# Antibody mutations at the surface of AseR

The binder, an antibody Fv, covers a largely helical surface of AseR, together with neighbouring loop and strand residues. AseR is an HTH-type transcriptional repressor from Actinomycetota, and the sequence used may represent one domain. All structures and binding effects here are computational predictions, with no experimental measurements behind them.

Target sequence: MATTLHVTDITASAVACCAPLVKEPMTQVDAEKVATTLKALADPARLRLLSIVAASQDQEACVCDLIEPIGLSQPTVSHHLRVLTQAGFLSRSKRGTWAYYRLQPDALAAVTTLLSI

Starting design: VH: QVQLQESGPGLVKPSETLSLTCTVSGGSVSDAYSSWIRQPPGKGLEWIGYIFGRRSIIYNPSLKSRVTISVDTAKNQFSLNLNSVTAADTAVYYCARTSEIDDEDKGYVGVMDVWGQGTPVTVSS VL: DIVMTQSPLSLPVTPGEPASMSCRSSQSLLVDPGVNQLDWYLQKPGQSPQLLIYLASSRFSGVSDRFSGSGSGTNFTLKISRVEAEDVGVYYCMQSLRTPITFGPGTKVDIK

Co-folded model of the target and the binder:
């Protein structure tokens, strides 16, 4: 019937495991998790997609409105959105025929906290 | 199992409009990207464009001024109109569908995996 | 537009032996490590294209393990480990990184 979800609010908080860098050395396991999350941000297309979603009403955009502004094909945009979603920066929901992507601001805040001095 | 079938006239006069329809069975036209591709005799494949929903439409710039792709959800069909045809538009026309598949390593991936059988169109006086 | 080229354009083969063909793109198709937006299709005589390989190296469901794809960036290879008579046709590479989606000119595989 319904998917009862293990919707963790945010696997996005892979960096929430961790004190700010200036407080204590990071373990190798935590560094690997954090690096994977930060690599999701380290792409010009993904930064642009995040910014478009963040600037959209309710910080949410239909996939159909994301393809043309980026200048990449649908499979490529879908790949980038999947990477951002798996890293916790976006959530995906389907409404009828349309996939919608919503910004997860707590994930970005966690990165900011990690990097703060 | 989704299947696609092209239909339309096989002969079109120069300067007229080529109109083709692709009928989707075993799935909904609304659930995937729907594409048109053509192949001139003895030559390679040329992507014409794709549509998802009624508003996510991209055309090949080489044809954009003459082409329209549309969807009819009630009939579970999508269509191609190409205006002002010439002999250069003679080709086999294919419709195709992009499905999501679950790749063990890469997650959900869009692939153009379902093609119609193709319909030959000749542009001739 | 991303220009796709293929070589050889004609590839005569002997059944039971391996075959190899190349595809090159005018721009890198690499999106992330290990992710190249490059697909391979086979068009058998009188048929529509059928998907063989997606993302440069992933075999589509139902495709024989005699087919393998490799490469990254701008240079890609499709190999057939042991050619069979049913492998005859034209092999196209297709980039799906940017619109317009573009195909290579094809490698026509025929039995000698």
């Amino acid at each position: 019937m319904a998917t009862t979800l293990h919707v963790t609010d945010i696997t996005a908080s892979a960096v929430a495991c961790c004190a700010p860098l200036v407080k204590e050395p990071m373990t190798q396991v935590d560094a690997e998790k954090v690096a994977t999350t930060l690599k999701a941000l380290a792409d010009p297309a993904r930064l642009r997609l995040l910014s478009i979603v963040a600037a959209s009403q309710d910080q949410e955009a239909c996939v159909c409105d994301l393809i043309e502004p980026i200048g990449l094909s649908q499979p490529t945009v879908s790949h980038h959105l999947r990477v951002l979603t798996q890293a916790g920066f976006l959530s995906r929901s389907k409404r009828g025929t349309w996939a919608y992507y919503r910004l997860q601001p707590d994930a970005l805040a966690a990165v900011t906290t990690l990097l703060s001095i | 199992q989704v299947q696609l079938q092209e239909s339309g006239p096989g002969l079109v006069k120069p300067s007229e409009t080529l109109s083709l329809t692709c009928t989707v069975s075993g799935g909904s036209v609304s659930d995937a990207y729907s594409s048109w591709i053509r192949q001139p005799p003895g030559k390679g494949l040329e992507w014409i464009g794709y549509i998802f929903g009624r508003r996510s439409i991209i055309y090949n710039p080489s044809l954009k001024s003459r082409v329209t792709i549309s969807v009819d959800t009630a009939k579970n069909q999508f269509s191609l109109n190409l205006n002002s045809v010439t002999a250069a538009d003679t080709a086999v026309y294919y419709c195709a569908r992009t499905s999501e598949i679950d790749d063990e390593d890469k997650g959900y991936v869009g692939v153009m995996d379902v093609w119609g059988q193709g319909t030959p169109v000749t542009v001739s006086s | 537009d991303i220009v796709m080229t293929q070589s050889p354009l004609s590839l005569p083969v002997t059944p039971g032996e391996p075959a190899s063909m190349s595809c090159r793109s005018s721009q890198s198709l690499l999106v992330d490590p290990g992710v190249n937006q490059l697909d391979w299709y086979l068009q058998k005589p009188g048929q529509s294209p059928q998907l063989l390989i997606y993302l440069a190296s992933s075999r589509f469901s139902g495709v024989s393990d005699r087919f393998s794809g490799s490469g990254s960036g701008t240079n890609f290879t499709l190999k057939i480990s042991r050619v069979e008579a049913e492998d005859v046709g034209v092999y196209y590479c297709m980039q799906s990184l940017r619109t317009p989606i573009t195909f290579g000119p094809g490698t026509k595989v025929d039995i000698k």

Antibody residues carry the prefix HC (heavy chain) or LC (light chain) and are numbered sequentially along each chain, not by an antibody scheme. Unprefixed residues belong to the target. Each mutant is made from, and compared with, the working design, the best one so far.

## 1. LC Q37S

LC Gln37, in CDR-L1, packs against target Pro75. Shortening it to serine is predicted to impair binding severely, and the mutation is dropped. No reliable binding pose emerges, so new contacts cannot be assigned. Serine may be too short to support this part of the helix.

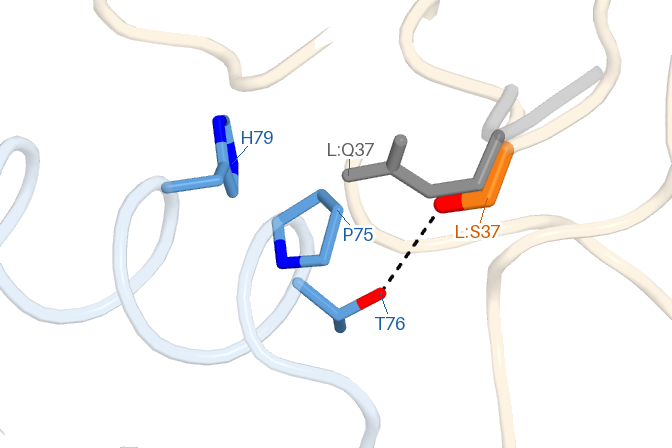
LC Q37S near Pro75, Thr76 and His79, with the old side chain gray, the new one orange and target residues blue. In every panel, a dashed line is a polar contact in that particular model; the text counts only contacts that most of the models share.

## 2. HC Y33F

HC Tyr33, in CDR-H1, rests against Ile67 and Gln74. Removing its hydroxyl leaves predicted binding about the same, and tyrosine stays. Phenylalanine keeps both contacts, suggesting that the hydroxyl adds little. Elsewhere, HC Ser56 gains a hydrogen bond to the Cys64 backbone and HC Ile58 meets Glu68, without evident benefit.

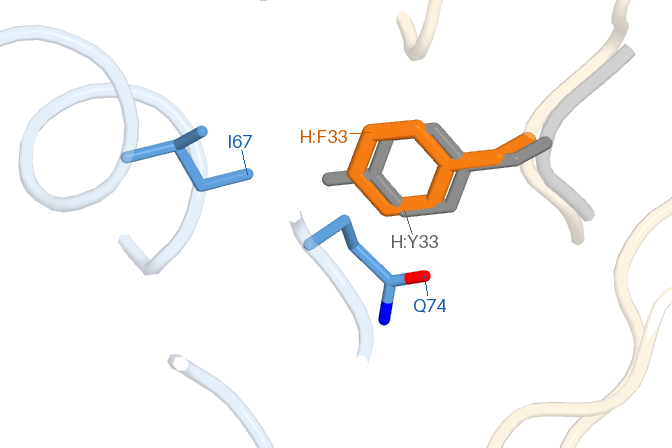
HC Y33F beside target Ile67 and Gln74.

## 3. HC Y50L

In CDR-H2, HC Tyr50 packs on Gln74 and hydrogen-bonds to its backbone. The leucine mutant ranks about level with the working design and is not kept. Leucine makes no persistent target contact, and LC Arg98 loses its hydrogen bond to the Gly71 backbone. These interactions appear dispensable.

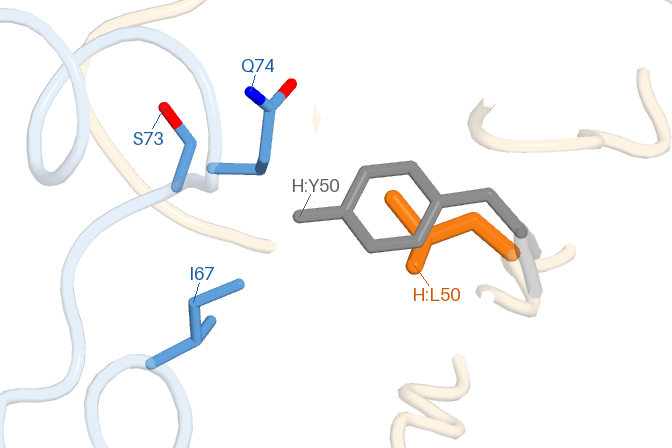
HC Y50L with target Ile67, Ser73 and Gln74.

## 4. HC D31Q

HC Asp31, in CDR-H1, only grazes the loop residue Thr97. Glutamine is expected neither to help nor to hurt, so aspartate remains. The longer, neutral side chain does pack against Thr97, but this peripheral contact seems to be worth little.

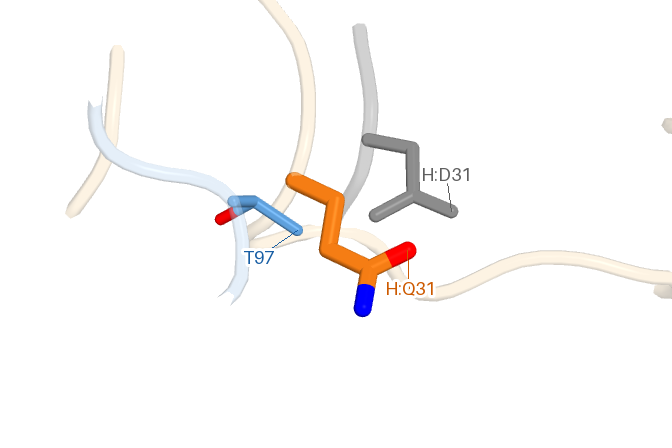
HC D31Q next to target Thr97.

## 5. HC R54I

HC Arg54, in CDR-H2, makes only glancing contact with Trp98. With isoleucine the modelled interface is about as good as before, and the mutation is set aside. Isoleucine has no lasting target contact, while HC Ser56 loses its packing on Cys64 and LC Val31 its packing on Thr76. The position probably contributes little.

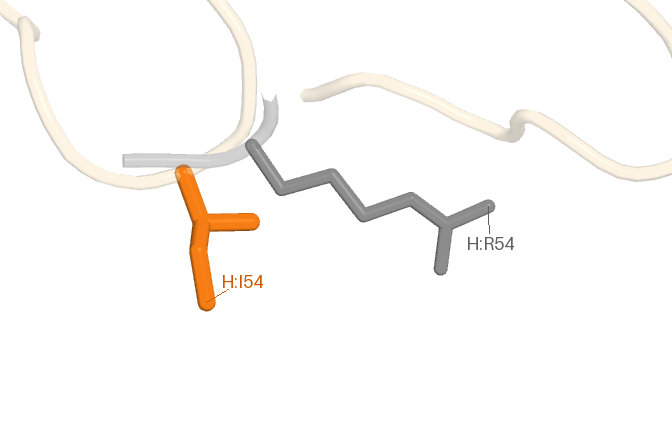
HC R54I, with no target residue close enough to be drawn.

## 6. HC Y33G

This mutation removes the whole HC Tyr33 side chain that lies against Ile67 and Gln74. Predicted binding hardly changes, and the working design stands. Glycine makes no stable contact, but HC Phe52 now packs on both target residues, which may compensate. HC Ser56 gains a hydrogen bond to the Cys64 backbone, and LC Arg98 loses its bond to Gly71.

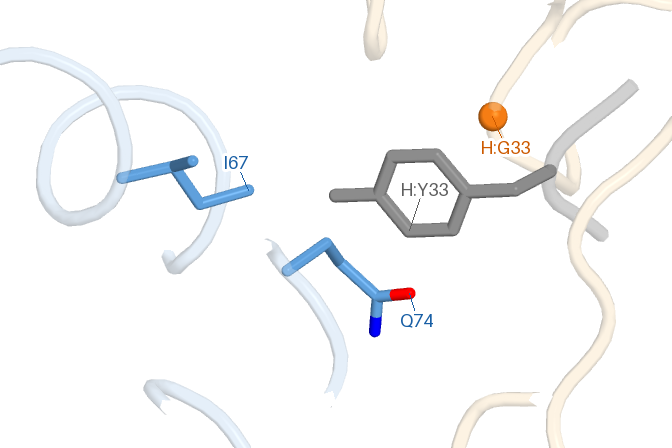
HC Y33G with target Ile67 and Gln74.

## 7. LC D32G

LC Asp32, in CDR-L1, forms a salt bridge with Arg46 and both packs on and hydrogen-bonds to His79, although it lies near the like-charged Asp43. The glycine mutant is predicted to bind far more weakly and is discarded. The model yields no dependable pose. The lost polar contacts probably outweigh any relief of repulsion, and glycine may also loosen the loop.

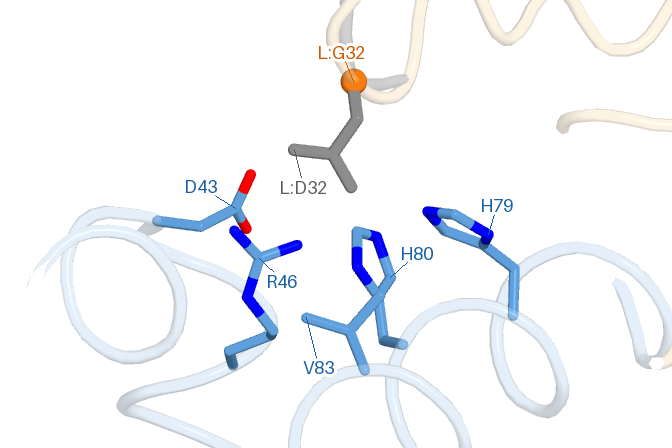
LC D32G overlaid on the working design's pose, with target Asp43, Arg46, His79, His80 and Val83.

## 8. HC G110D

HC Gly110, in CDR-H3, has no consistent contact with the target. With aspartate here the modelled interface improves greatly, and this mutant becomes the working design. The new side chain packs on Pro75, hydrogen-bonds to Gln74 and forms a salt bridge with Arg82, as HC Glu100 now also does. It plausibly fills unused space against the helix, though this mutant alone cannot separate packing from charge.

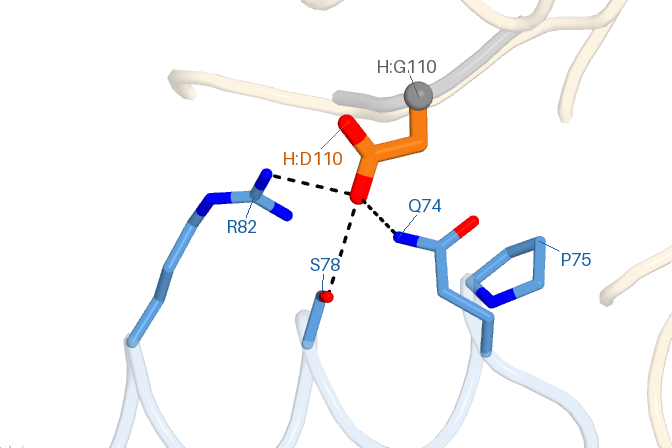
HC G110D facing target Gln74, Pro75, Ser78 and Arg82.

## 9. HC D110Q

Glutamine replaces HC Asp110, which contacts Gln74, Pro75 and Arg82. The mutant ranks about the same, so aspartate is retained. Glutamine keeps only the Pro75 packing. Arg82 loses both salt bridges and its packing with HC Tyr108, but gains a hydrogen bond from the HC Lys106 backbone. The advantage over glycine therefore seems to owe more to occupying the space beside Pro75 than to negative charge.

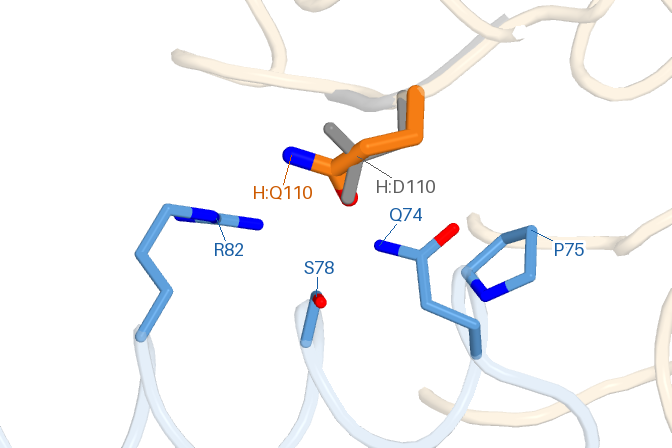
HC D110Q facing target Gln74, Pro75, Ser78 and Arg82.

## 10. HC Y108D

HC Tyr108, in CDR-H3, packs on Arg82 and hydrogen-bonds to it through its own backbone. Aspartate is predicted to improve binding and joins HC G110D in the working design. Both interactions persist and no salt bridge appears, so the contacts do not explain the gain. The loop may simply sit better without the aromatic ring.

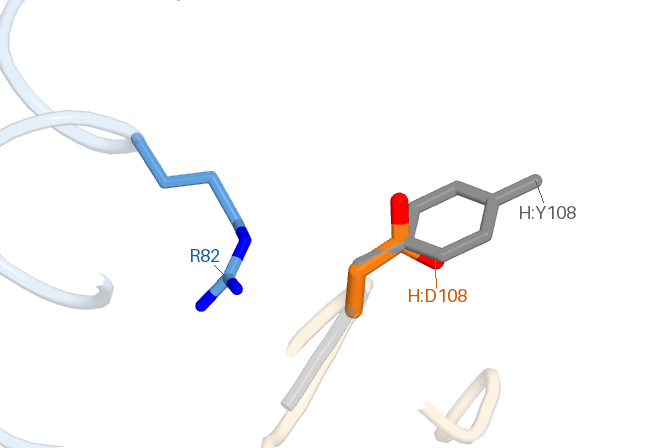
HC Y108D beside target Arg82.

## 11. LC V35I

LC Val35, in CDR-L1, lies against His79. Isoleucine has no clear effect on predicted binding and is not adopted. It makes the same contact, suggesting that the extra carbon is tolerated but finds nothing useful to touch.

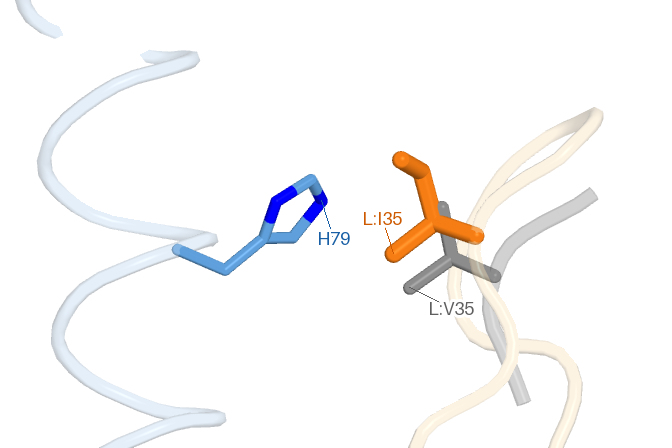
LC V35I against target His79.

## 12. HC R55L

HC Arg55, in CDR-H2, packs on Cys64 and Trp98 and forms a salt bridge with Asp65. Leucine is expected to hurt binding, so arginine stays. The salt bridge and Cys64 contact vanish, and leucine merely brushes Trp98. Arginine likely suits this site because its long side chain offers packing surface and ends in a positive charge.

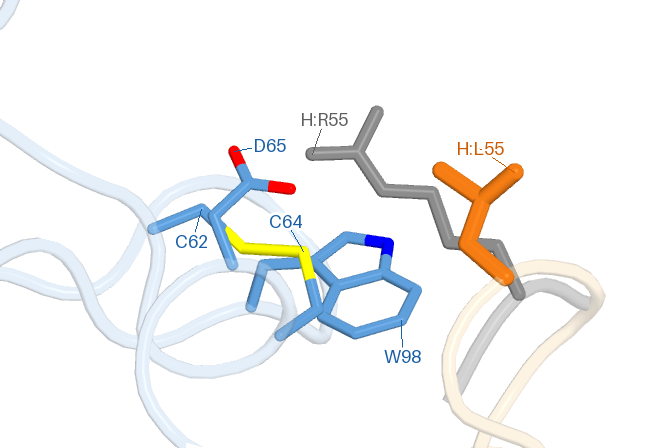
HC R55L with target Cys62, Cys64, Asp65 and Trp98.

## 13. HC D108R

This mutation reverses the charge of HC Asp108, which packs on Arg82 and bonds to it through the backbone. Predicted binding is essentially unchanged, and aspartate is kept. Arginine preserves the backbone hydrogen bond, loses the packing and approaches the like-charged Arg92. Such tolerance argues against negative charge as the reason aspartate outranks tyrosine.

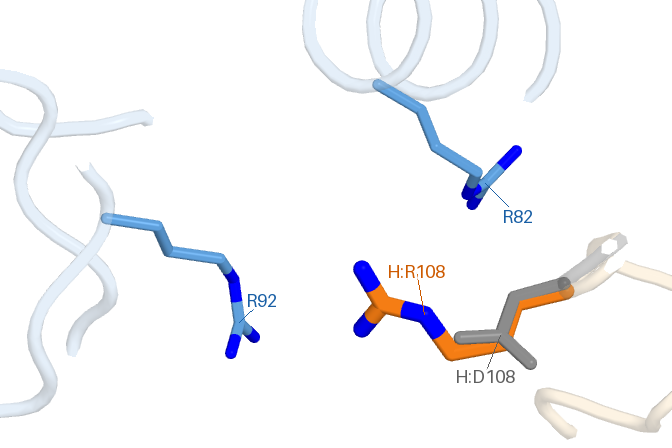
HC D108R near target Arg82 and Arg92.

## 14. HC F52K

In the working design, HC Phe52 of CDR-H2 packs on Thr97 and Trp98. The lysine mutant is predicted to bind more tightly and is carried forward. Lysine keeps both contacts and adds a hydrogen bond to the Thr97 backbone. The HC Ser30 backbone also bonds to Thr97, while HC Arg55 gains packing on Cys62 and a hydrogen bond to Tyr100. This network apparently outweighs losses at Arg82, namely the HC Glu100 and HC Asp110 salt bridges and the HC Asp108 packing.

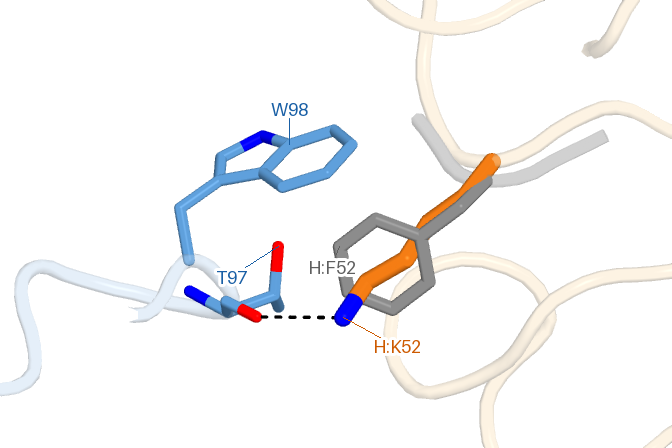
HC F52K beside target Thr97 and Trp98.

## 15. HC S30N

HC Ser30, in CDR-H1, hydrogen-bonds to Thr97 through its backbone. The asparagine mutant ranks neither clearly higher nor lower and is not retained. Asparagine scarcely reaches Thr97, and HC Asp110 loses its hydrogen bond to Gln74. Meanwhile, both Arg82 salt bridges and the HC Asp108 packing return, so the changes may offset one another.

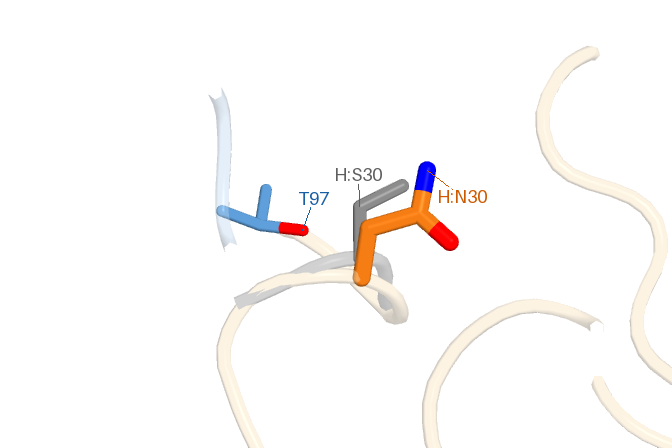
HC S30N next to target Thr97.

## The resulting design

The best design carries HC F52K/Y108D/G110D on an unchanged light chain. It ranks far higher than the starting design, and its interface is modelled with confidence.

Final design: VH: QVQLQESGPGLVKPSETLSLTCTVSGGSVSDAYSSWIRQPPGKGLEWIGYIKGRRSIIYNPSLKSRVTISVDTAKNQFSLNLNSVTAADTAVYYCARTSEIDDEDKGDVDVMDVWGQGTPVTVSS VL: DIVMTQSPLSLPVTPGEPASMSCRSSQSLLVDPGVNQLDWYLQKPGQSPQLLIYLASSRFSGVSDRFSGSGSGTNFTLKISRVEAEDVGVYYCMQSLRTPITFGPGTKVDIK

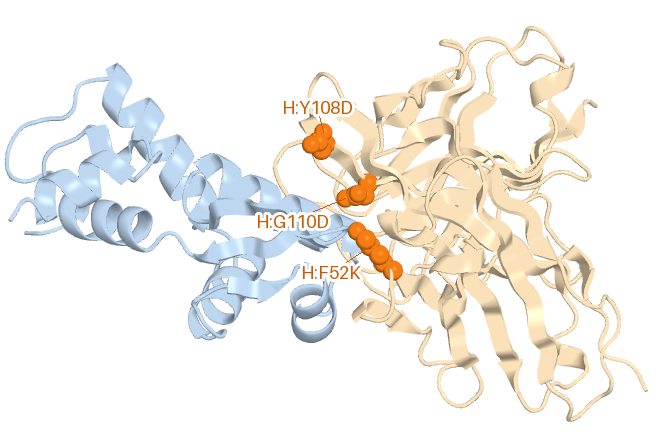
The final complex, with the target pale blue, the binder pale orange and side chains that differ from the start as orange spheres.

## What the predictions favor against AseR

On the light chain, the predictions favor keeping LC Asp32 between Arg46 and His79, and LC Gln37 beside Pro75 and Thr76, the latter its hydrogen-bond partner in the final model. Either valine or isoleucine serves at LC 35. The backbones of LC Ser96 and LC Leu97 also bond to Ser73 and Thr76, though neither position is mutated here.

On the heavy chain, position 110 needs a side chain that reaches Pro75, and aspartate and glutamine both serve. Position 108 prefers aspartate to tyrosine, but arginine does about as well. Around Trp98, long basic side chains are favored: HC Lys52 bonds to the Thr97 backbone and HC Arg55 pairs with Asp65. HC positions 30, 31, 33, 50 and 54 tolerate the single substitutions tried.

The changes to avoid are serine at LC 37, glycine at LC 32, leucine at HC 55 and a return to glycine at HC 110. Salt bridges to Arg82 are a poor guide, since they come and go without consistently tracking predicted binding.